Design review of a minibinder against a bacterial YdhG-like domain-containing protein

The target, a bacterial YdhG-like domain-containing protein, is represented by this sequence: MIDKTNSFDEYLAHCDENVKNRLILIRNIIKEEAPEAVEKISYGMPTFYLTENLVHFAASKHHIGFYPTPSGVEFVQSELDSYHWSKGAIRFSLYKPIPEELIRKIVRFRVLEVLNKHDNQNKGS

The starting design is a helical minibinder of 85 residues: MSKKEELKELFIEVFEEASDEEVDEYAEALSELSSYGFEDYDDIIDYLRRHHHHGHFPRRYRRPLRRILRLMGRKFGRRFRRLLR

Predicted starting complex, target first:
């Protein structure tokens, strides 16, 4: 069971309360911006899927890692000066507030990106 | 327990055993691979078991696969390499 986390609730069961509250906030933001996305666990990480993997995120010892694919990071790159980030990852420190508006921007962009890709495929028929 | 199941346990253990920096490197590489159709550990393990002897991966996912292999080798050493055979 522990080595086969199958749901967000099971994932939370392994986290302390501060981390749980932050994960719940992130999850809720994603649900608001991507109401048709399906929640699942991929690679043992909370994941949202909308025609393809939309975003993963995971708790670490001192931060939450947010993995919206490289295009998601690139979209907000000019806003990341105060964050540790890489090509496909942004760190949200457990010692700072969750950047709610930044997350909404990223997810909104990713939703539009994946739906536009899917719509273009359908438009060719 | 099959070799595939043992390998999967090692991939899962990284989140429990690695430092914060190693976990981020790992999760970023996994997320990058999802863009190329590797949506969970089984996809990666099946690919590696089929291709590990060649040493040459397609350019588009060579970097994230090599990052994962390097980290797995550092953390688990011969346990990991034995299971790939």
């Amino acid at each position: 069971m522990i080595d086969k986390t199958n749901s967000f609730d099971e994932y939370l069961a392994h986290c302390d309360e501060n981390v749980k509250n932050r994960l719940i906030l992130i999850r809720n933001i994603i649900k608001e911006e991507a109401p048709e996305a399906v929640e699942k666990i991929s690679y043992g990480m909370p994941t949202f899927y909308l025609t393809e993997n939309l975003v993963h995120f995971a708790a670490s010892k001192h931060h939450i890692g947010f993995y919206p694919t490289p295009s998601g990071v690139e979209f907000v790159q000019s806003e990341l000066d105060s964050y540790h980030w890489s090509k496909g990852a942004i760190r949200f420190s457990l010692y700072k507030p969750i950047p709610e508006e930044l997350i909404r921007k990223i997810v909104r962009f990713r939703v539009l990106e994946v739906l536009n890709k899917h719509d273009n495929q359908n438009k060719g028929s | 327990m099959s070799k595939k199941e043992e390998l999967k346990e090692l991939f899962i253990e990284v989140f429990e055993e690695a430092s914060d920096e190693e976990v981020d490197e790992y999760a970023e590489a996994l997320s990058e691979l999802s863009s190329y159709g590797f949506e969970d550990y089984d996809d990666i393990i099946d690919y590696l078991r089929r291709h590990h002897h060649h040493g040459h991966f397609p350019r588009r996912y060579r970097r994230p696969l090599r990052r994962i292999l390097r980290l797995m080798g550092r953390k688990f050493g011969r346990r990991f390499r034995r299971l790939l055979r």

The site spans several strands of the target and their connecting loops. The binder's second helix lies across it, with Asp20 and Asp24 facing a patch formed by target Lys61, His62, His63 and Arg91, and Ala27 resting against target Met45 and Tyr67. Further along, binder Leu30, the loop from Phe38 to Asp40, and Tyr41 and Ile44 of the third helix gather around target Tyr43. The first helix reaches target Asp3 and Met45. All structures and binding changes described here are computed predictions, not laboratory measurements.

The first design carries Ser34Glu and Ile44Tyr, and it is predicted to bind far less strongly than the starting design, which serves as the current lead. In the second helix, Ser34 touches target Asn53, whereas glutamate hydrogen bonds to both Asn53 and His56. Tyr44 meets target Tyr43 as isoleucine does. However, the binder shifts on the target, and losses elsewhere include the hydrogen bond from binder Glu28 to the backbone of target Gly88. The larger side chains may force that shift, but neither can be blamed alone.

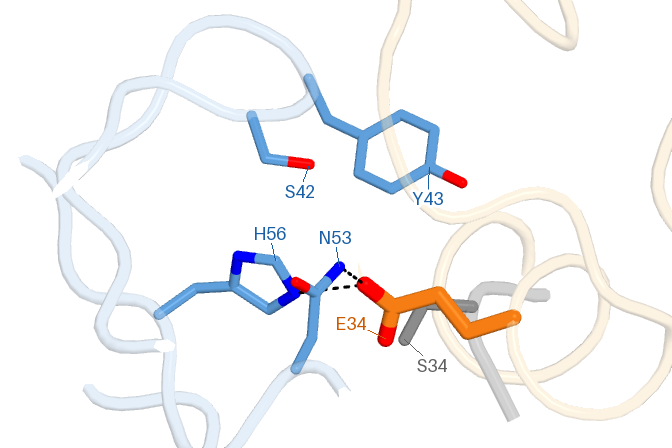
Ser34Glu is shown near target Ser42, Tyr43, Asn53 and His56, with the old side chain gray, the new one orange and target residues blue. Only one of the repeated predictions is pictured each time, with dashes for its possible hydrogen bonds; some don't hold up in repeat predictions, and the text doesn't count them.

Between the current lead and a design with Phe15Leu and Phe38Tyr, the better predicted binder is the lead. Phe15, in the first helix, lies against target Met45, while leucine contacts target Ile2 instead. Loop position 38 bonds to target Tyr43 through its backbone, and tyrosine preserves this. Binder Tyr41 also loses its hydrogen bond to the Tyr43 backbone, which may contribute to the decline.

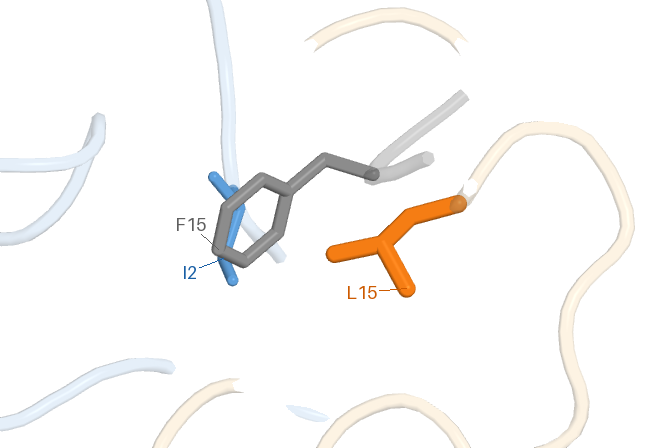
Phe15Leu is shown beside target Ile2, with the old binder laid onto the new pose.

Following Asp24Pro, the binder is expected to bind more weakly. This second-helix aspartate hydrogen bonds to target His63 and Tyr67 and forms a salt bridge with Arg91. Proline retains only a packing contact with that arginine. Removing the carboxylate is the likely cost, and proline, which lacks a backbone amide hydrogen, may also disturb the helix.

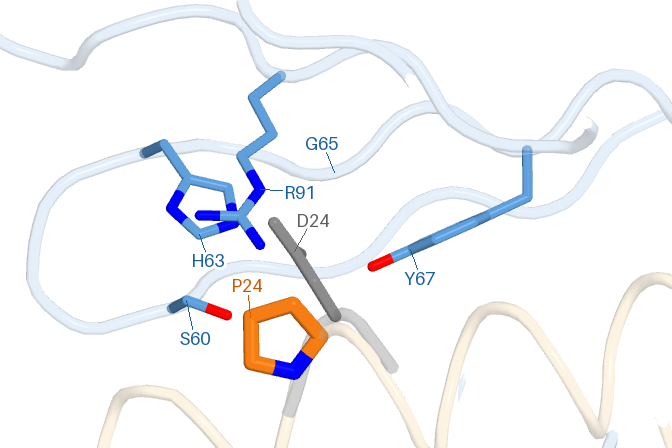
Asp24Pro is shown among target Ser60, His63, Tyr67 and Arg91.

If Glu32Asp and Tyr41Arg are made together, the current lead remains the better binder in the prediction. Asp32 settles against target Pro70, which the original second-helix glutamate only grazes. Arg41 stays against target Tyr43 and gains a salt bridge with target Asp3, but gives up the tyrosine's hydrogen bond to the Tyr43 backbone. Binder Ile44 also loses touch with Tyr43, so the new charge pair may not make up for a looser fit there.

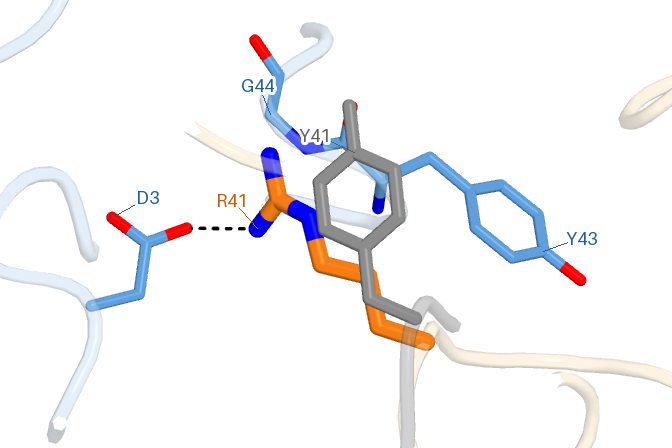
Tyr41Arg is shown with target Asp3, Tyr43 and Gly44.

For the combination of Glu9Arg, Val23Gln, Phe38Ile and Tyr41Trp, the computed verdict is that it destabilizes binding. Position 9, in the first helix, has no lasting target contact with either side chain. Gln23, in the second helix, adds a hydrogen bond to target Ser60, and Ile38 keeps the backbone bond to target Tyr43. Trp41 still lies against Tyr43 but no longer bonds to its backbone, a plausible cause that this combination cannot isolate.

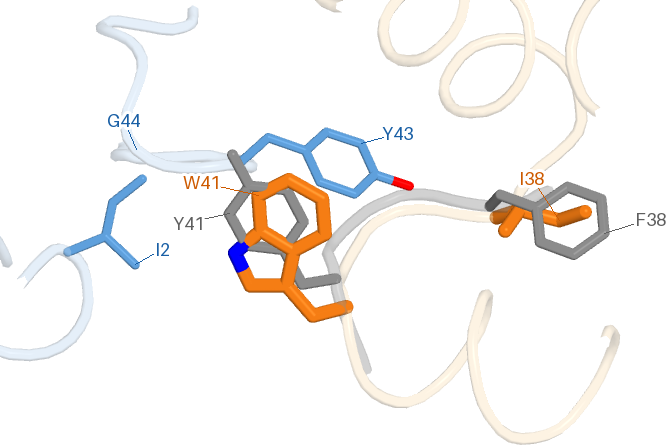
Tyr41Trp and Phe38Ile are shown near target Ile2, Tyr43 and Gly44.

With Asp20Asn, Ser34Lys, Phe38Met and Glu39Asp, predicted binding weakens sharply. The binder cannot be placed reliably on the target, so its new contacts are unknown. In the current lead, Asp20 hydrogen bonds to the backbone of target Lys61 and His62, and Glu39 pairs with target Lys40. Neutralizing one acid and shortening the other could strain both ends of the interface, although the other mutations may matter as much.

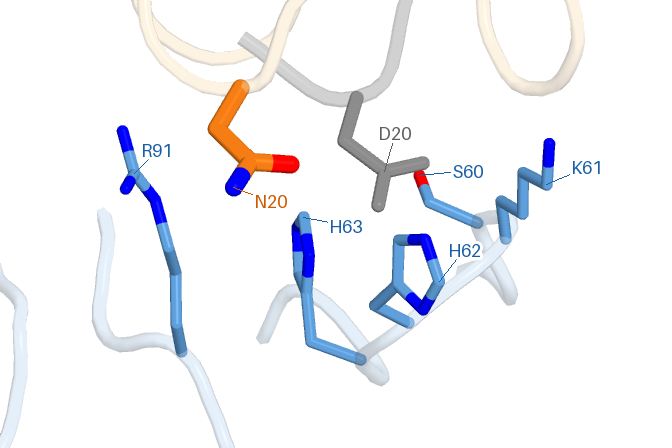
Asp20Asn is shown with target Lys61, His62, His63 and Arg91.

The Leu30Arg design seems, in the model, to bind much less strongly than the current lead. Leucine offers target Tyr43 a nonpolar surface on the second helix. Arginine keeps that contact and adds a hydrogen bond to the Tyr43 backbone, while binder Phe15 parts from target Met45. A reasonable inference is that a charged group is costly to shield from water here, even with an extra bond.

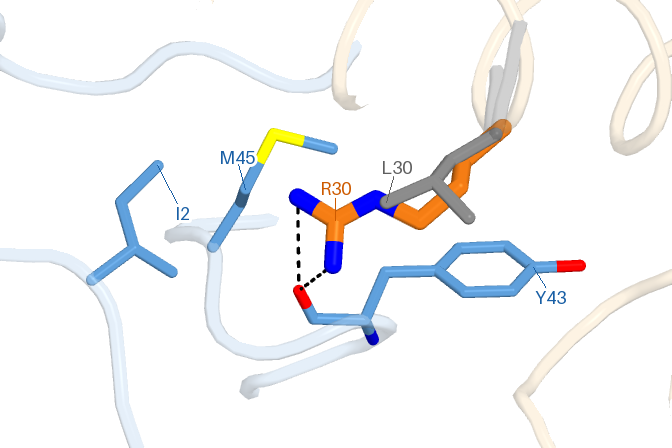
Leu30Arg is shown beside target Ile2, Tyr43 and Met45.

Of the current lead and a design combining Asp20Gln, Leu30Tyr, Ser31Gln and Glu32Gln, the lead is by far the better predicted binder. No dependable bound arrangement emerges. These mutations strip acidic groups from the second helix and enlarge Ser31, which sits just within reach of target His56, Tyr67 and Thr69. Crowding or lost charge could be responsible, but there are no new contacts to judge by.

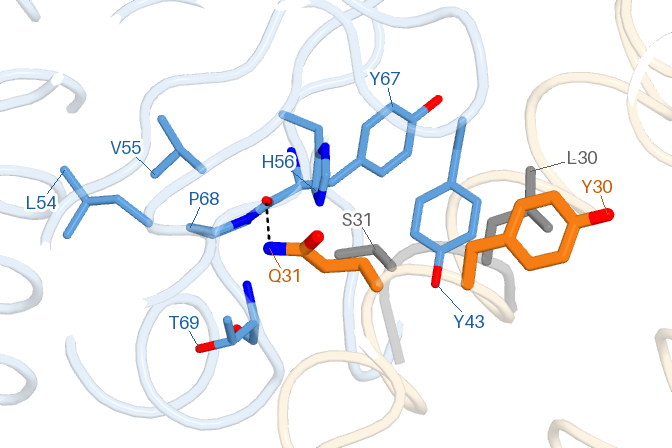
Ser31Gln and Leu30Tyr are shown with target Tyr43, His56, Tyr67 and Thr69.

Following Asp40Tyr, modelled binding is much weaker. The loop aspartate rests against target Ser42 and hydrogen bonds to the backbone of target Tyr43. Tyrosine does neither and merely brushes Tyr43. A compact carboxylate is well suited to accepting a bond from a backbone amide, and a bulky ring apparently cannot take its place.

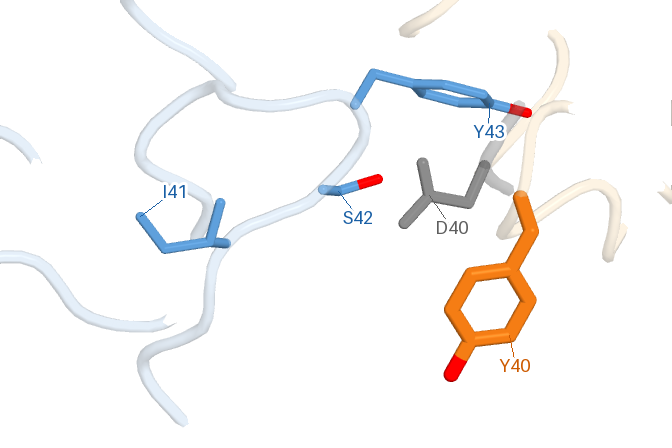
Asp40Tyr is shown beside target Ile41, Ser42 and Tyr43.

If Tyr41Lys goes ahead, the current lead is expected to be the better binder by a wide margin. Lysine forms a salt bridge with target Asp3, as arginine does, but loses both the packing against target Tyr43 and the bond to its backbone. New hydrogen bonds from binder Ser31, Ser34 and Glu39 do not compensate. This single mutation suggests that position 41 benefits from tyrosine's combination of ring and hydroxyl.

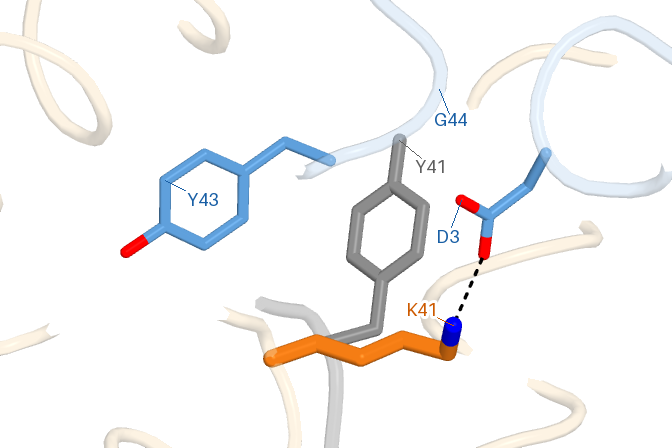
Tyr41Lys is shown with target Asp3, Tyr43 and Gly44.

Taken together, Glu9Asp, Asp20Tyr, Asp24Ser and Leu33Asn are computed to destabilize binding. Tyr20 spreads across target Ser60 through His63 and hydrogen bonds to His63, while binder positions 9 and 33 have little or no contact before or after. Ser24 scarcely reaches the aspartate's partners, target His63, Tyr67 and Arg91, and binder Glu21 takes up a salt bridge with Arg91. The result fits a preference for Asp24, as Asp24Pro does, without isolating it.

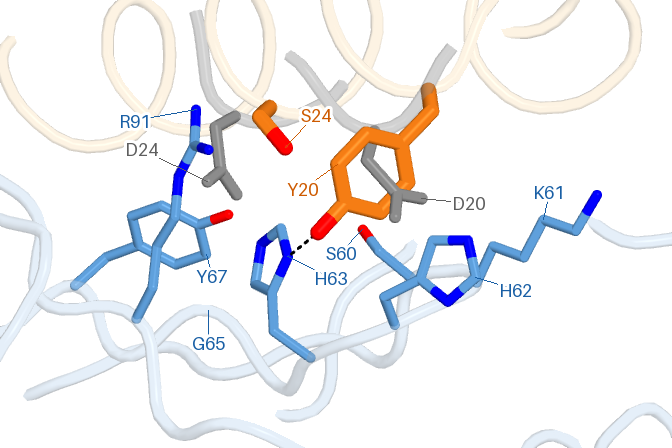
Asp20Tyr and Asp24Ser are shown among target Lys61, His62, His63, Tyr67 and Arg91.

With Ile12Arg, predicted binding falls steeply, and the binder's position becomes uncertain. In the current lead, this first-helix isoleucine touches target Asp3, so an arginine might look like a natural partner. That contact does not explain the result. The long, charged side chain may fit poorly where the first helix meets the target or the rest of the binder.

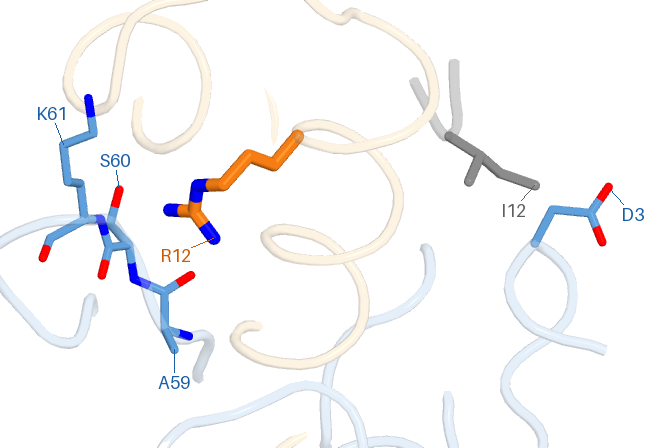
Ile12Arg is shown near target Asp3, Ala59, Ser60 and Lys61, with the variant laid onto the earlier design's pose.

A design with Glu21Asp and Leu30Phe appears, by prediction, to bind more strongly than the current lead. In the second helix, Glu21 hardly engages target Arg91, whereas the shorter aspartate forms a salt bridge with it. Phe30 keeps the contact with target Tyr43, now between aromatic side chains. Binder Asp24 and Ser31 close in on target Tyr67, and Ser31 bonds to the backbone of target Thr69, although binder Ile12 and Phe15 lose their contacts. Either mutation could supply the gain, and both are carried forward in the new lead.

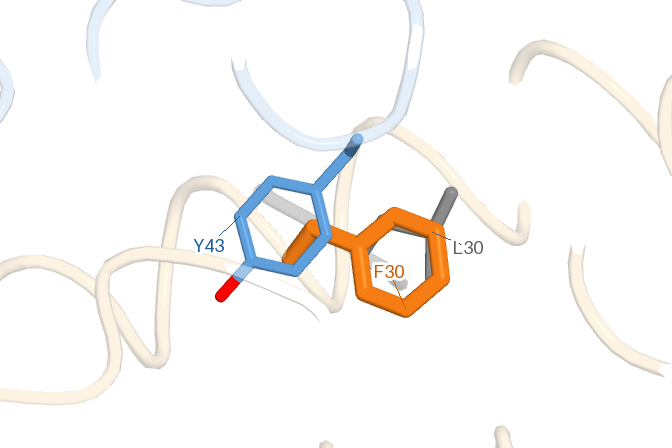
Leu30Phe is shown beside target Tyr43.

Between this lead and a design adding Asp21Pro, Glu32Gln, Glu39Arg and Tyr41Phe, the prediction strongly favors the lead. Pro21 gives up the salt bridge with target Arg91, while Gln32 still meets target Pro70. Arg39 retains the loop's backbone bonds to target Ser42 and Asn53 but loses the side-chain links to Lys40 and Tyr49, as might follow from reversing a charge near a lysine. Phe41, lacking a hydroxyl, cannot bond to the backbone of target Tyr43. These polar losses probably add up.

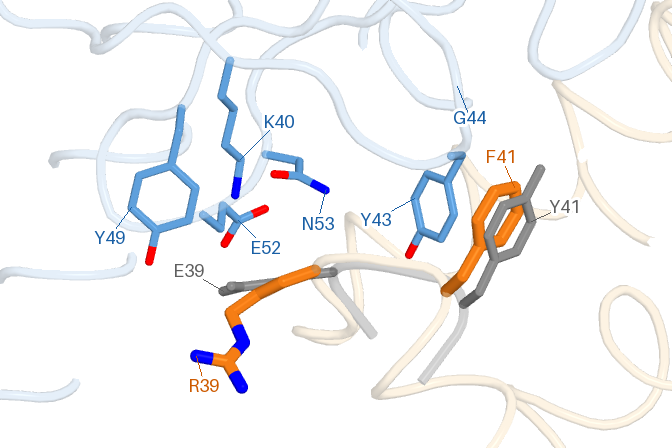
Glu39Arg and Tyr41Phe are shown with target Lys40, Tyr43, Tyr49 and Asn53.

Following Arg63Val, the binder is predicted to bind about as strongly as before. Arg63, in the fourth helix, sits near the similarly charged target Lys87, and valine makes no persistent contact. Any repulsion relieved seems to matter little, and the current lead keeps its arginine.

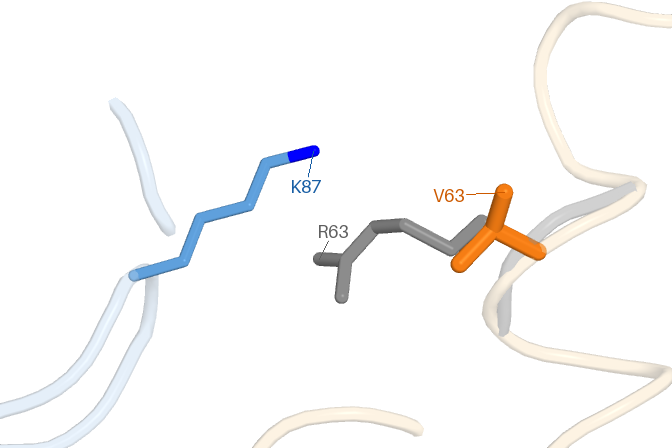
Arg63Val is shown near target Lys87.

If Ala27Asn is introduced, the current lead is outperformed in the prediction. Asparagine preserves alanine's contacts with target Met45 and Tyr67 and adds a hydrogen bond to Tyr67. A modest amide seems able to fit here while satisfying the tyrosine hydroxyl. Elsewhere, binder Ser34 gains a bond to target His56, and binder Asp20 loosens its hold on target Lys61 and His62. The Asn27 design becomes the current lead.

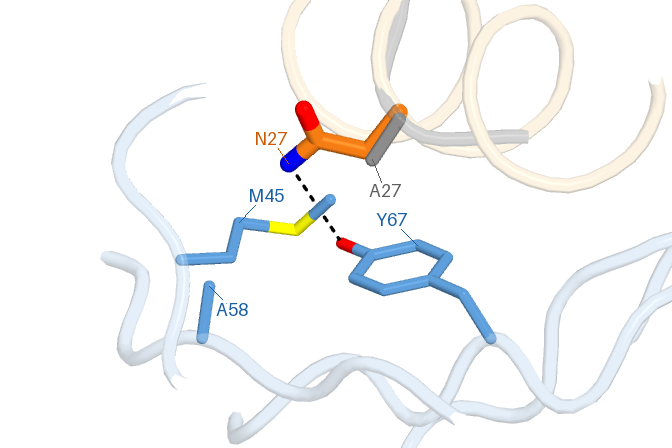
Ala27Asn is shown with target Met45, Ala58 and Tyr67.

For Asp40Thr, the computed verdict is a large loss of binding. Threonine keeps the bond from its own backbone to target Tyr43, but loses the side-chain bond to the Tyr43 backbone and the contact with target Ser42. Next door, binder Glu39 loses its bond to target Tyr49. Since both a large aromatic and a small polar replacement fare badly, the aspartate's particular shape and charge probably matter.

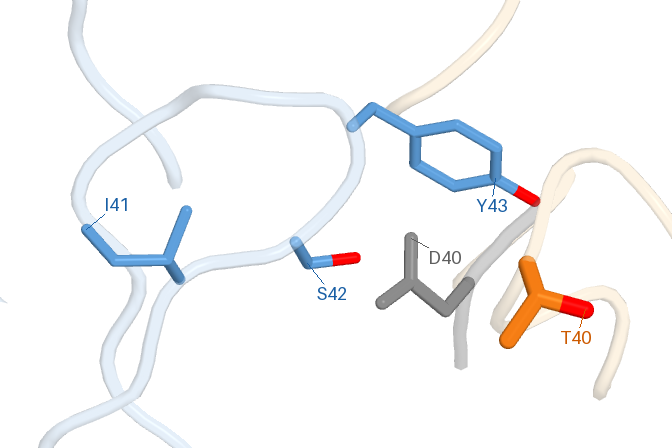
Asp40Thr is shown beside target Ile41, Ser42 and Tyr43.

With Phe15Lys, Glu28Ala, Ser34Asp and Glu39Gln, predicted binding improves. Phe15 has no stable contact in the current lead, whereas lysine forms a salt bridge with target Asp3 and bonds to the backbone of target Tyr43. More of the first helix engages too, with Glu9 pairing with target Lys4 and Ile12 returning to Asp3. Ala28 still touches target Gly88 but sheds the glutamate's hydrogen bonds to that loop. Asp34 keeps the bonds to target Asn53 and His56 and adds packing against His56, while Gln39 trades the salt bridge with target Lys40 for a hydrogen bond. The renewed first-helix contacts may explain the gain, though no mutation is tested alone. All four pass into the new lead.

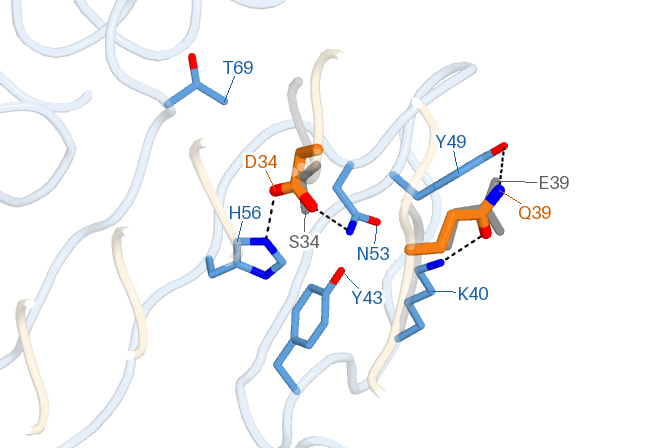
Glu39Gln and Ser34Asp are shown among target Lys40, Tyr49, Asn53 and His56.

A design carrying Ile12Tyr, Asn27Tyr, Phe30Trp and Ile44His is modelled as binding less strongly than the current lead. Tyr12 and Trp30 keep their predecessors' contacts, and His44 adds a hydrogen bond to target Tyr43. Tyr27 reaches target Asp3 and Ala58 but loses the bond to Tyr67. Binder Ser31 also parts from Tyr67, and binder Lys15 loses its bond to the Tyr43 backbone. The larger rings may collectively displace well-seated neighbors.

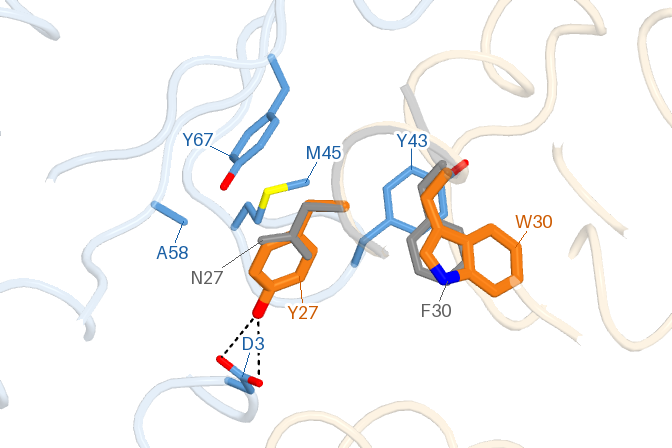
Asn27Tyr and Phe30Trp are shown with target Asp3, Tyr43, Met45, Ala58 and Tyr67.

The best design overall therefore carries Phe15Lys, Glu21Asp, Ala27Asn, Glu28Ala, Leu30Phe, Ser34Asp and Glu39Gln. Its interface is modelled with confidence, and it is predicted to bind far better than the starting design. Its sequence is: MSKKEELKELFIEVKEEASDDEVDEYNAAFSELDSYGFQDYDDIIDYLRRHHHHGHFPRRYRRPLRRILRLMGRKFGRRFRRLLR

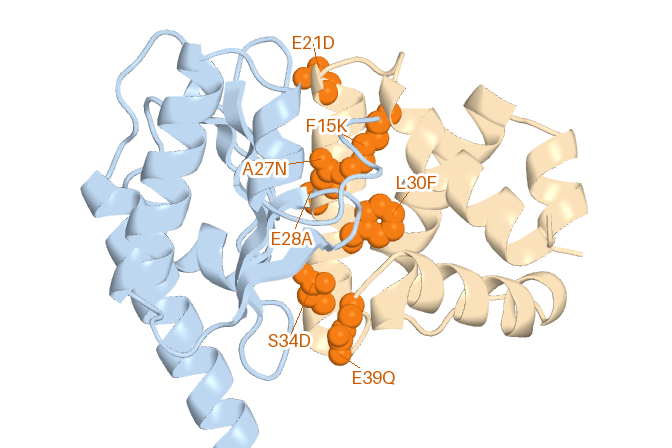
The whole final complex is shown with the target pale blue, the binder pale orange and the side chains that differ from the start as orange spheres.

The predictions favor a binder that surrounds target Tyr43 and hydrogen bonds to its backbone. Single mutations give the clearest support to aspartate at binder position 40 and tyrosine at 41, with a nonpolar side chain such as phenylalanine or leucine at 30. Along the second helix, the favored residues are aspartates at 21 and 24 facing target Arg91, and asparagine at 27 and the original serine at 31 against target Tyr67. With support only from combined mutations, the predictions also favor binder Lys15 near target Asp3, binder Asp34 at target Asn53 and His56, and glutamine or glutamate at 39 beside target Lys40 and Tyr49.

The same predictions argue against positive charge at binder positions 12, 30 and 41, proline at 24, and replacing Asp40 or crowding the interface with several larger side chains at once. An added salt bridge or hydrogen bond is not sufficient by itself, and the designs with better predicted binding make their gains while keeping binder Asp24, Asp40 and Tyr41 in place.